The target is a GyrI-like domain-containing protein from Actinomycetes: MRTDTLTSPLAVAGIALRTNNLEAAETIPPQWGAFFDGGGVTQIPHRLGDDVVAVYTAFANEGENNDGDYTFVIGCIVPEGSAPPQGLATVTVPASDRLVFPVAAGRPDLVGEAWQQIWARTDLAKTFVADFERYSAEGDIEISIGVRPQQ

The starting design is an 88-residue minibinder: SRGRRLRLFLLLYKLMARVIAALKESKRARAFDIKFEVEMRKVGDDDREVVDVNVYFEDGRGVLRLITLTVDADSHRVEDVVEEVRSR

Backbone model:
């Protein structure tokens, strides 16, 4: 894992789902299917590149934990302040300090396990504001967790 | 080509979602009880790449099962589906 800083907000437009961790194994995989069946990144014509980003945000217990409902968006990076395409939503990852966890290249099957390991760690200063996965066109996979500045 | 690996990842997510749906609809497994493993390999004289999507689950009778879908990494076609009983 490495540290990083998001120095400006990251806007992501895509298909949105309201869910929670108790239902995620049943609700999130179909959302990925819907993203692909809808045309993938081509659904977002104003996108900045072809990276796919999955954002977890709008936590019911924002600032405290991820045990309640949250919004999950699969989409692409878009210009900040752009209007969402019809039928899509835009969410924003605020400027923030990050912990970035790479997932083995070519192993999208390991993303769920990586989240479980991150979720089990109580030693991270997680903000519970906005967390995301990024899938690069080059095949890199990483998970970015919002954290408070060091104490 | 540019974006080849990302398009393959998106396909793999679609396949995993369809397998979860199929096993759930047939009542063979709950979504939380399904484990995936992805393995890339080369085949044939032209080093054509395929992906094995290995699907591990325990059925309603407690039998460990493995379904392997073999996918052409470029055409995205599923070339083979094999199901087998696994020992613990």
């Amino acid at each position: 894992m490495r540290t990083d800083t998001l120095t400006s907000p990251l806007a992501v437009a895509g298909i949105a789902l309201r869910t929670n961790n108790l239902e995620a194994a049943e609700t999130i995989p179909p959302q990925w299917g819907a993203f692909f069946d809808g045309g993938g990144v081509t659904q977002i014509p104003h996108r900045l590149g072809d990276d796919v980003v999955a954002v977890y945000t709008a936590f019911a217990n924002e600032g405290e934990n991820n045990d309640g409902d949250y919004t999950f968006v699969i989409g692409c990076i878009v210009p900040e302040g752009s209007a969402p395409p019809q039928g899509l939503a835009t969410v924003t990852v605020p400027a923030s300090d990050r912990l970035v966890f790479p997932v083995a290249a070519g192993r999208p099957d390991l993303v769920g396990e990586a989240w479980q390991q991150i979720w089990a760690r109580t030693d991270l200063a997680k903000t519970f504001v906005a967390d995301f996965e990024r899938y690069s066109a080059e095949g890199d996979i990483e998970i970015s967790i919002g954290v408070r500045p060091q104490q | 080509s540019r974006g080849r690996r990302l398009r393959l990842f998106l396909l793999l997510y679609k396949l995993m979602a369809r397998v979860i749906a199929a096993l759930k609809e047939s009542k063979r497994a709950r979504a939380f009880d399904i484990k995936f493993e992805v393995e890339m390999r080369k085949v044939g004289d032209d080093d054509r790449e395929v992906v094995d999507v290995n699907v591990y689950f325990e059925d309603g009778r407690g039998v460990l099962r493995l379904i392997t879908l073999t996918v052409d990494a470029d055409s995205h076609r599923v070339e083979d589906v094999v199901e087998e009983v696994r020992s613990r």

The site includes a helical stretch of the target bearing Pro29, Trp32 and Phe36, flanked by the acidic Glu26 and Asp37. Nearby lie Val52, the segment from Gly106 to Asp109, and another from Tyr135 to Ile141. The binder lays its first helix across this surface and reaches the edges with a loop and its first strand.

All structures and outcomes here are computed rather than measured, with each effect reflecting how favorable a predicted interface looks. Each variant is compared with the template, meaning the best design so far.

Q: Would the L11F variant hurt the binder's grip on the target?

A: No, it is predicted to improve it greatly. Leu11, on the binder's first helix, only grazes target Phe36, whereas Phe11 packs against it. The larger aromatic side chain plausibly closes a gap between two nonpolar surfaces. L11F joins the template.

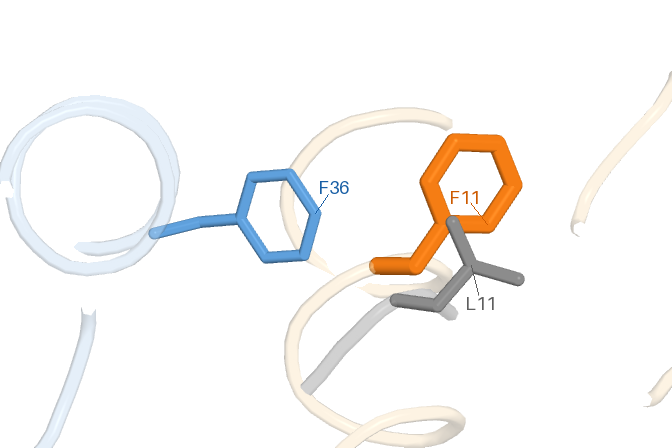
L11F beside target Phe36, with the old side chain in gray, the new one in orange and the target in blue. Each close-up shows one of several predicted models, with close polar atoms joined by dashes; the discussion ignores those that don't recur across predictions.

Q: Does F32R confer improved recognition of the target?

A: Yes, predicted recognition improves greatly. In the binder's loop, Phe32 rests on target Leu22 and Ala25, while Arg32 hardly reaches Ala25. Reduced contact does not explain the gain, although a charged side chain may suit a partly exposed loop better than an aromatic ring. F32R is carried forward.

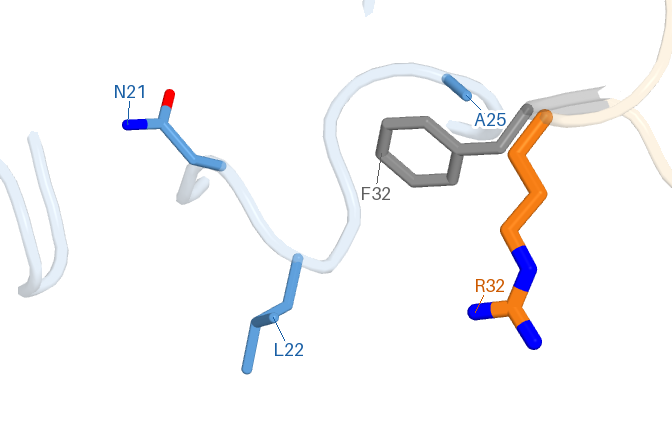
F32R with target Asn21, Leu22 and Ala25.

Q: What happens to binding of the target when the binder carries K35R?

A: Predicted binding deteriorates sharply. Neither lysine nor arginine at this position in the binder's first strand holds a stable contact with the target. Elsewhere, binder Lys24 stops packing against target Glu26, so the effect may be indirect. The template keeps Lys35.

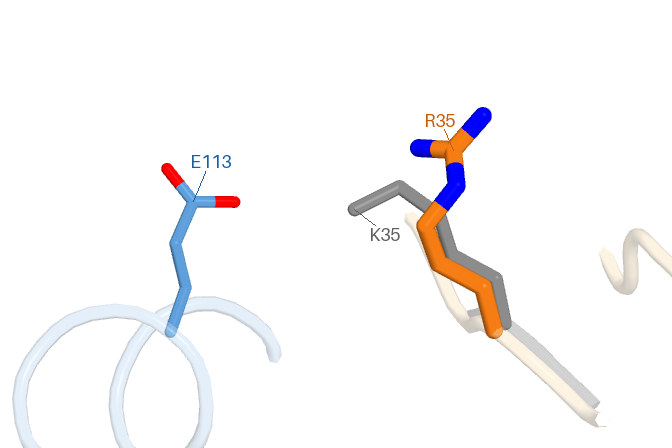
K35R with target Glu113.

Q: How does V38I look for binding?

A: Poor; modelled binding deteriorates. Val38, in the binder's first strand, makes backbone hydrogen bonds to target Arg107 and Asp109 and lies against Asp109. Ile38 retains all this and also meets Pro108. The contacts show no clear cause, but the extra carbon may crowd a closely fitted strand. Val38 stays.

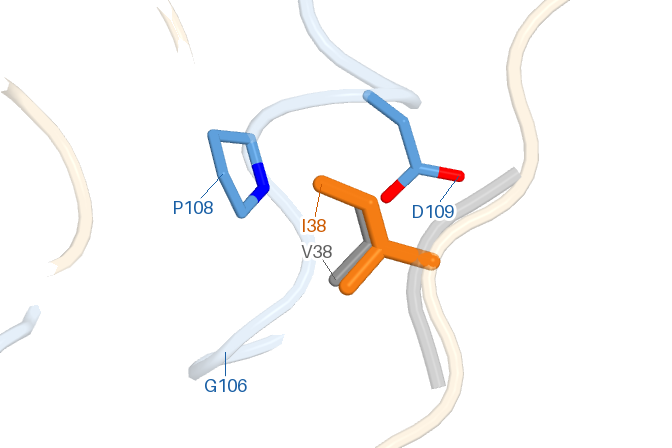
V38I with target Gly106, Pro108 and Asp109.

Q: True or false: with V38Y, the binder no longer binds the target as well as the template.

A: True, it is predicted to bind far less well. The variant cannot be placed reliably on the target, so its contacts are unknown. A bulky ring may not fit where the binder's backbone approaches target Arg107 and Asp109, consistent with the milder cost of isoleucine. The mutation is dropped.

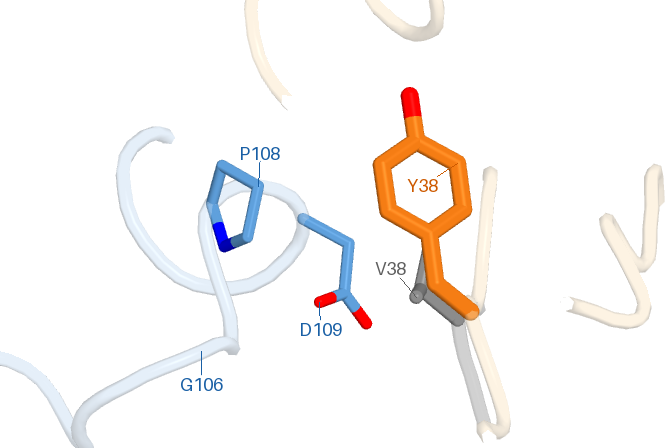
V38Y with target Gly106, Pro108 and Asp109.

Q: If the template acquires Y13V, which direction would binding move?

A: Steeply downward, by prediction. Tyr13, in the middle of the binder helix, nestles against target Trp32, Pro108 and Tyr135, hydrogen bonding to Tyr135 and the backbone of Pro108. Valine, short and without a hydroxyl, retains only Trp32. Binder Leu12 and Met16 now meet target Pro108, but binder Leu6, Leu10 and Phe11 each lose packing. Tyr13 stays.

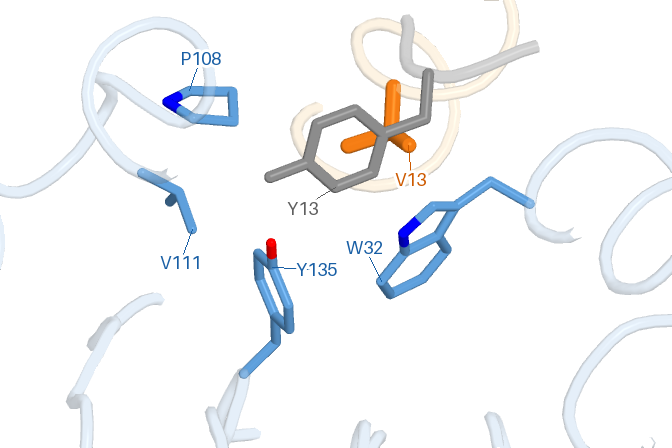
Y13V with target Trp32, Pro108, Val111 and Tyr135.

Q: Would the R7M variant hurt the binder's grip on the target?

A: Yes, it is expected to weaken binding severely. Arg7 on the binder helix only brushes target Phe36, yet the methionine variant has no dependable bound arrangement. So faint a contact does not account for the loss. The template keeps Arg7.

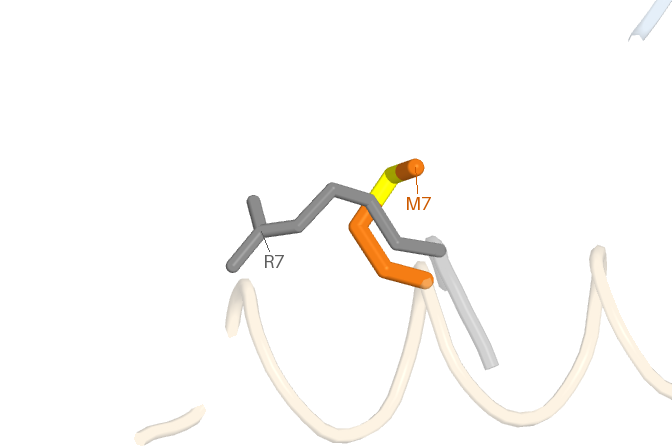
R7M, with no target residue close enough to be drawn.

Q: Does K35E confer improved recognition of the target?

A: No, computed recognition worsens greatly. Like lysine, Glu35 makes no lasting contact with the target. Binder Arg2 gains a salt bridge to target Glu138, while binder Lys24 again loses its packing on target Glu26. Since both keeping and reversing the charge at position 35 are costly, charge alone cannot explain the preference for lysine, which stays.

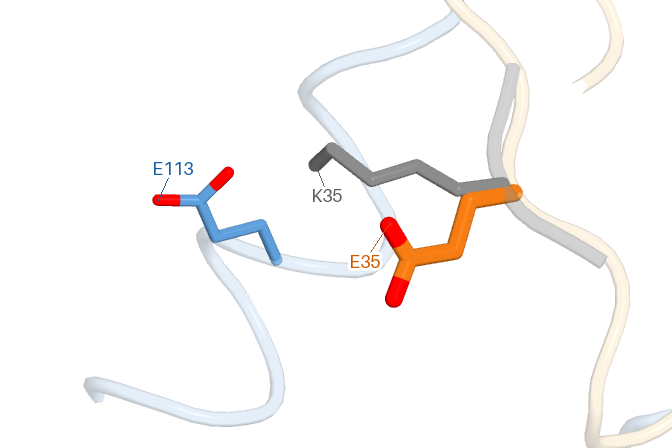
K35E with target Glu113.

Q: What happens to binding when the binder carries K14Q?

A: Modelled binding deteriorates badly. Lys14 extends from the binder helix along target Gly33, Phe36 and Asp37, forming a salt bridge with the aspartate. Gln14 still lies on Phe36 but offers Asp37 only a hydrogen bond. The lost charge pairing and shorter reach probably both matter, and Lys14 remains.

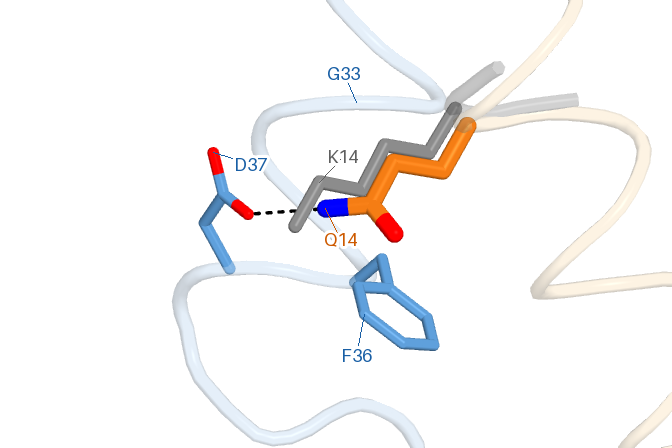
K14Q with target Gly33, Phe36 and Asp37.

Q: How does K24H look for binding?

A: Unremarkable, with predicted binding about the same. Lys24, near the end of the binder helix, packs against target Glu26 and forms a salt bridge with it, while His24 has no persistent partner. This peripheral charge pair seems to contribute little, perhaps because water competes for it. The template is unchanged.

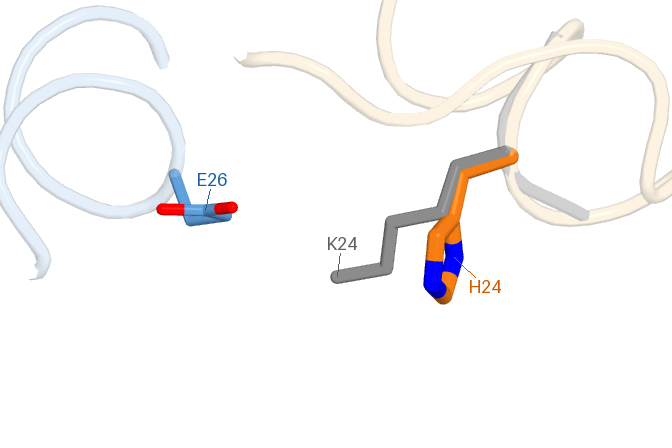
K24H with target Glu26.

Q: True or false: with F9S, the binder no longer binds as well as the template.

A: True, predicted binding is much weaker. Phe9 on the binder helix covers a patch formed by target Gly106, Pro108, Gly139 and Ile141. Ser9 merely skims Gly106 and Pro108. Glycines leave room for a partner's side chain, and a small polar serine probably leaves that room unfilled. The mutation is set aside.

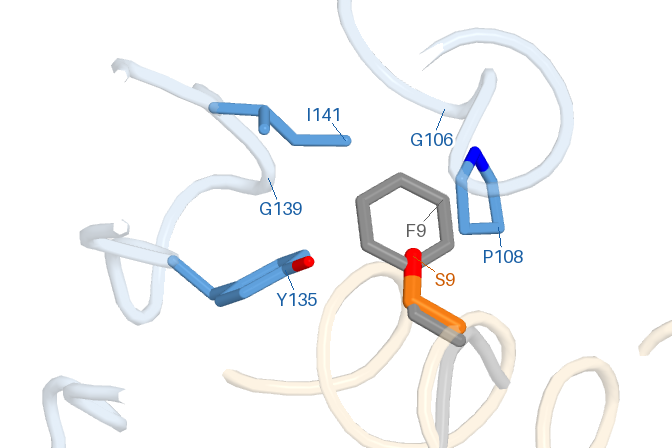
F9S with target Gly106, Pro108, Tyr135, Gly139 and Ile141.

Q: Supposing the template acquires A17N, which direction would binding move?

A: Far downward, according to the prediction. Ala17 on the binder helix sits against target Pro29, and the asparagine variant yields no trustworthy complex. Alanine's methyl group lets helices approach closely, so a larger, polar side chain may hold them apart. Ala17 stays.

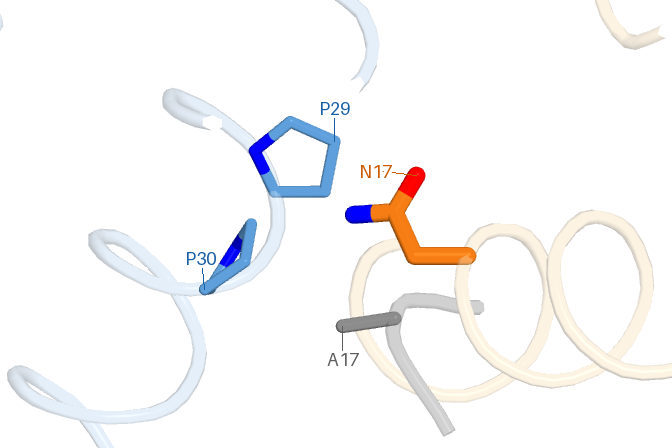
A17N with target Pro29 and Pro30.

Q: Would the Y13I variant hurt the binder's grip on the target?

A: Yes, it is predicted to weaken binding. Ile13 preserves tyrosine's packing with target Trp32, Pro108 and Tyr135 and adds Phe36, but the hydrogen bonds vanish. Nearby contacts shift too: binder Arg2 pairs with target Glu138, while binder Leu10 leaves target Trp32 and Phe35. Isoleucine costs less than valine, suggesting that bulk helps here and that tyrosine's ring and hydroxyl add something more. Tyr13 remains.

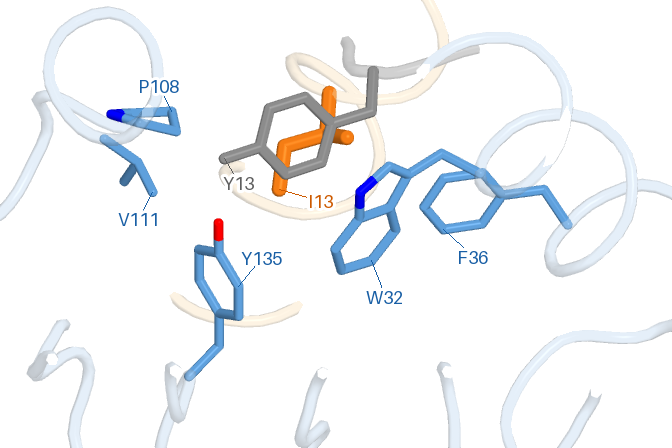
Y13I with target Trp32, Phe36, Pro108, Val111 and Tyr135.

Q: Does L10Y confer improved recognition of the target?

A: No, predicted recognition is far worse. Leu10 on the binder helix tucks against target Trp32 and Phe35. With tyrosine, the binder's placement is too uncertain to read contacts from. This nonpolar recess may lack room for a long, rigid ring with a polar tip. Leu10 is kept.

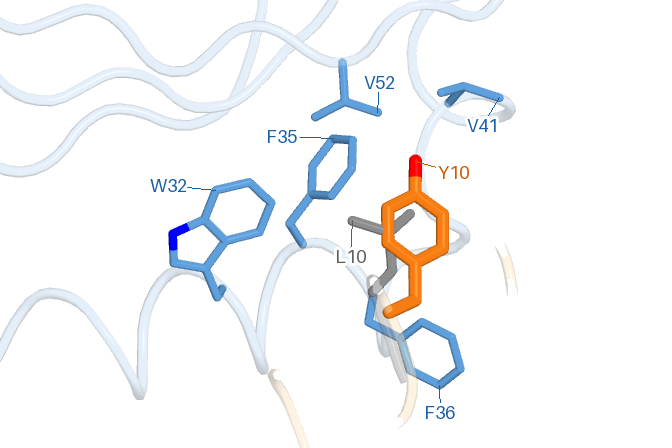
L10Y with target Trp32, Phe35, Phe36, Val41 and Val52.

Q: What happens to binding when the binder carries F9I?

A: Binding is predicted to improve. Ile9 keeps phenylalanine's contacts with target Gly106, Pro108, Gly139 and Ile141 and adds Tyr135. Binder Leu6 gains target Ser136, and binder Leu12 and Met16 settle on target Pro108. In exchange, binder Arg5 leaves target Gly139, and binder Tyr13 loses its hydrogen bond to the Pro108 backbone. Unlike serine, isoleucine seems to fill the patch, while its compact shape may let the helix seat better. F9I enters the template.

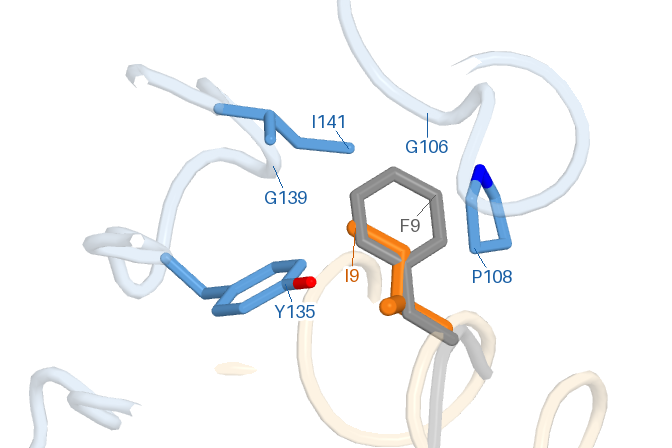
F9I with target Gly106, Pro108, Tyr135, Gly139 and Ile141.

Q: How does F11L look for binding?

A: Unremarkable, with computed binding roughly unchanged. The mutation restores the binder's original leucine, which now packs against target Phe36 as phenylalanine does. In the starting design it scarcely reached that ring, so the intervening mutations may have altered how the helix sits. A side chain's value can depend on its surroundings. The template keeps Phe11.

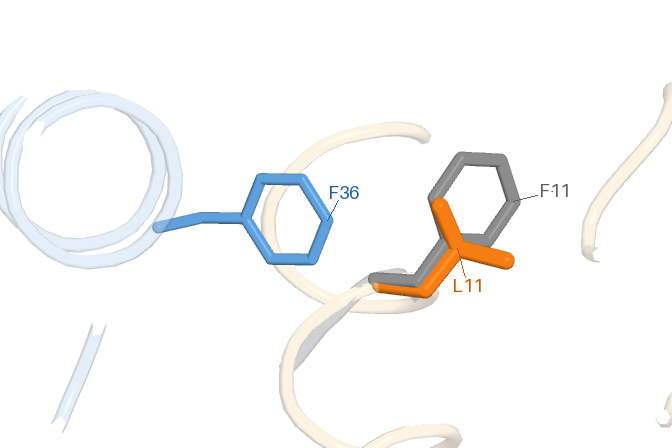
F11L with target Phe36.

Q: True or false: with E37K, the binder no longer binds as well as the template.

A: False; it is expected to bind about as well. Whether glutamate or lysine, this residue in the binder's first strand only grazes target Arg107 and Asp109. Neither forms a salt bridge there, which may be why reversing the charge matters so little. Glu37 stays.

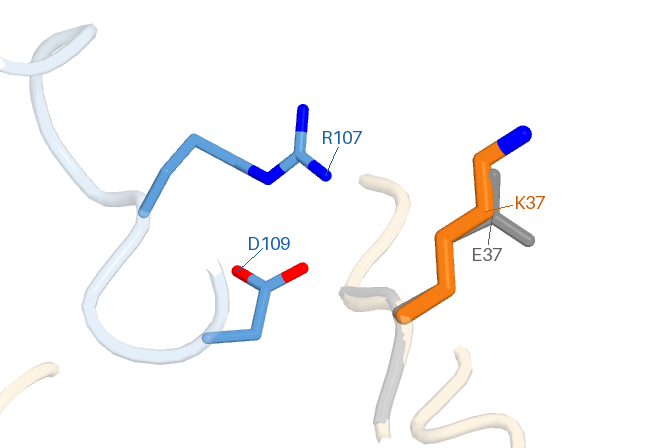
E37K with target Arg107 and Asp109.

Q: If the template acquires R5Q, which direction would binding move?

A: Probably nowhere; the prediction stays about flat. Near the start of the binder helix, Arg5 leans on target Glu138 without a salt bridge, and Gln5 does the same. That contact apparently needs no positive charge. Arg5 is retained.

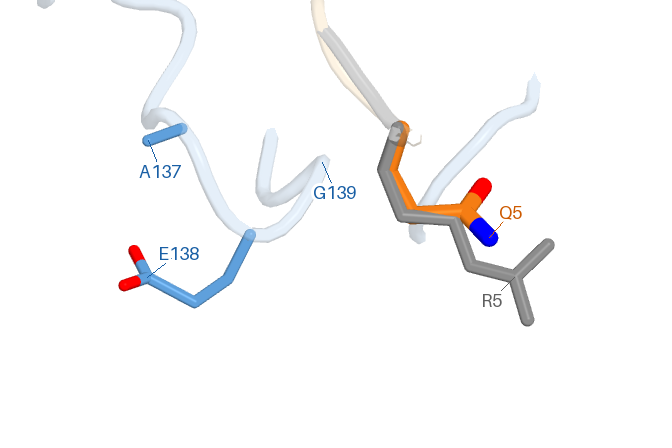
R5Q with target Ala137, Glu138 and Gly139.

Q: Would the R7A variant hurt the binder's grip on the target?

A: No, predicted binding holds about steady. Like arginine, Ala7 has only marginal contact with target Phe36, although binder Lys14 loses packing with target Gly33 and Asp37. Arginine thus seems dispensable in this template, and the cost of R7M may reflect methionine itself or the earlier template. The mutation is not carried forward.

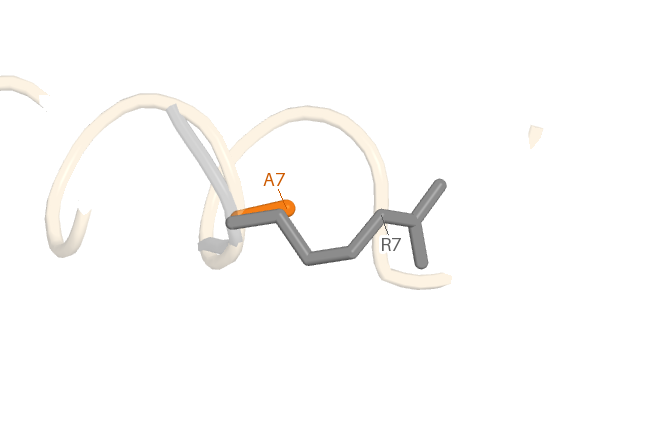
R7A, with no target residue near enough to be drawn.

The best design overall combines F9I, L11F and F32R. Its interface is modelled with confidence, and it is predicted to bind far better than the start.

Its sequence is: SRGRRLRLILFLYKLMARVIAALKESKRARARDIKFEVEMRKVGDDDREVVDVNVYFEDGRGVLRLITLTVDADSHRVEDVVEEVRSR

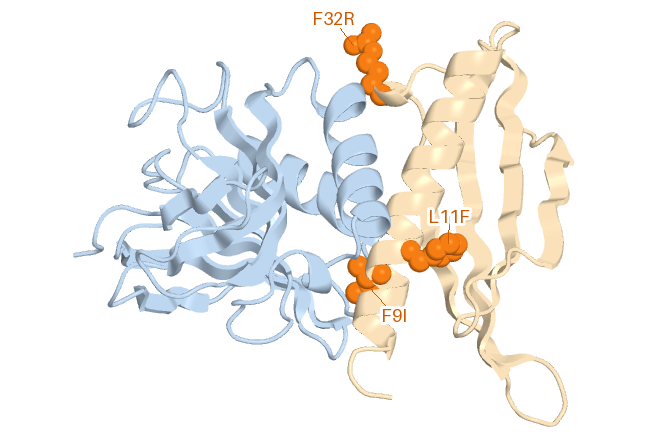
The final complex, with the target in pale blue, the binder in pale orange and the side chains that differ from the start as orange spheres.

Against this target, the predictions favor a binder helix with a closely fitted nonpolar face. Position 9 does best with isoleucine on the patch between target Pro108 and Ile141, position 10 with leucine against Trp32 and Phe35, and position 17 with a small alanine against Pro29. Position 13 favors tyrosine, which packs between target Trp32 and Pro108 and hydrogen bonds to Tyr135. Position 11 benefits from a nonpolar side chain that reaches target Phe36, as phenylalanine does and, in the final design, leucine can too.

Around that core, the predictions favor binder Lys14 paired with target Asp37, and a compact Val38 where the binder's backbone bonds to target Arg107 and Asp109. They also prefer arginine to phenylalanine at binder position 32 and lysine at 35, for reasons the contacts leave open. Binder positions 5, 24 and 37 tolerate the mutations tried, while position 7 accepts alanine in the final design but fares badly with methionine in an earlier one. The main changes to avoid are extra bulk at binder positions 10, 17 and 38, a small polar residue at 9, a smaller aliphatic one at 13, loss of the charge at 14, and replacement of Lys35.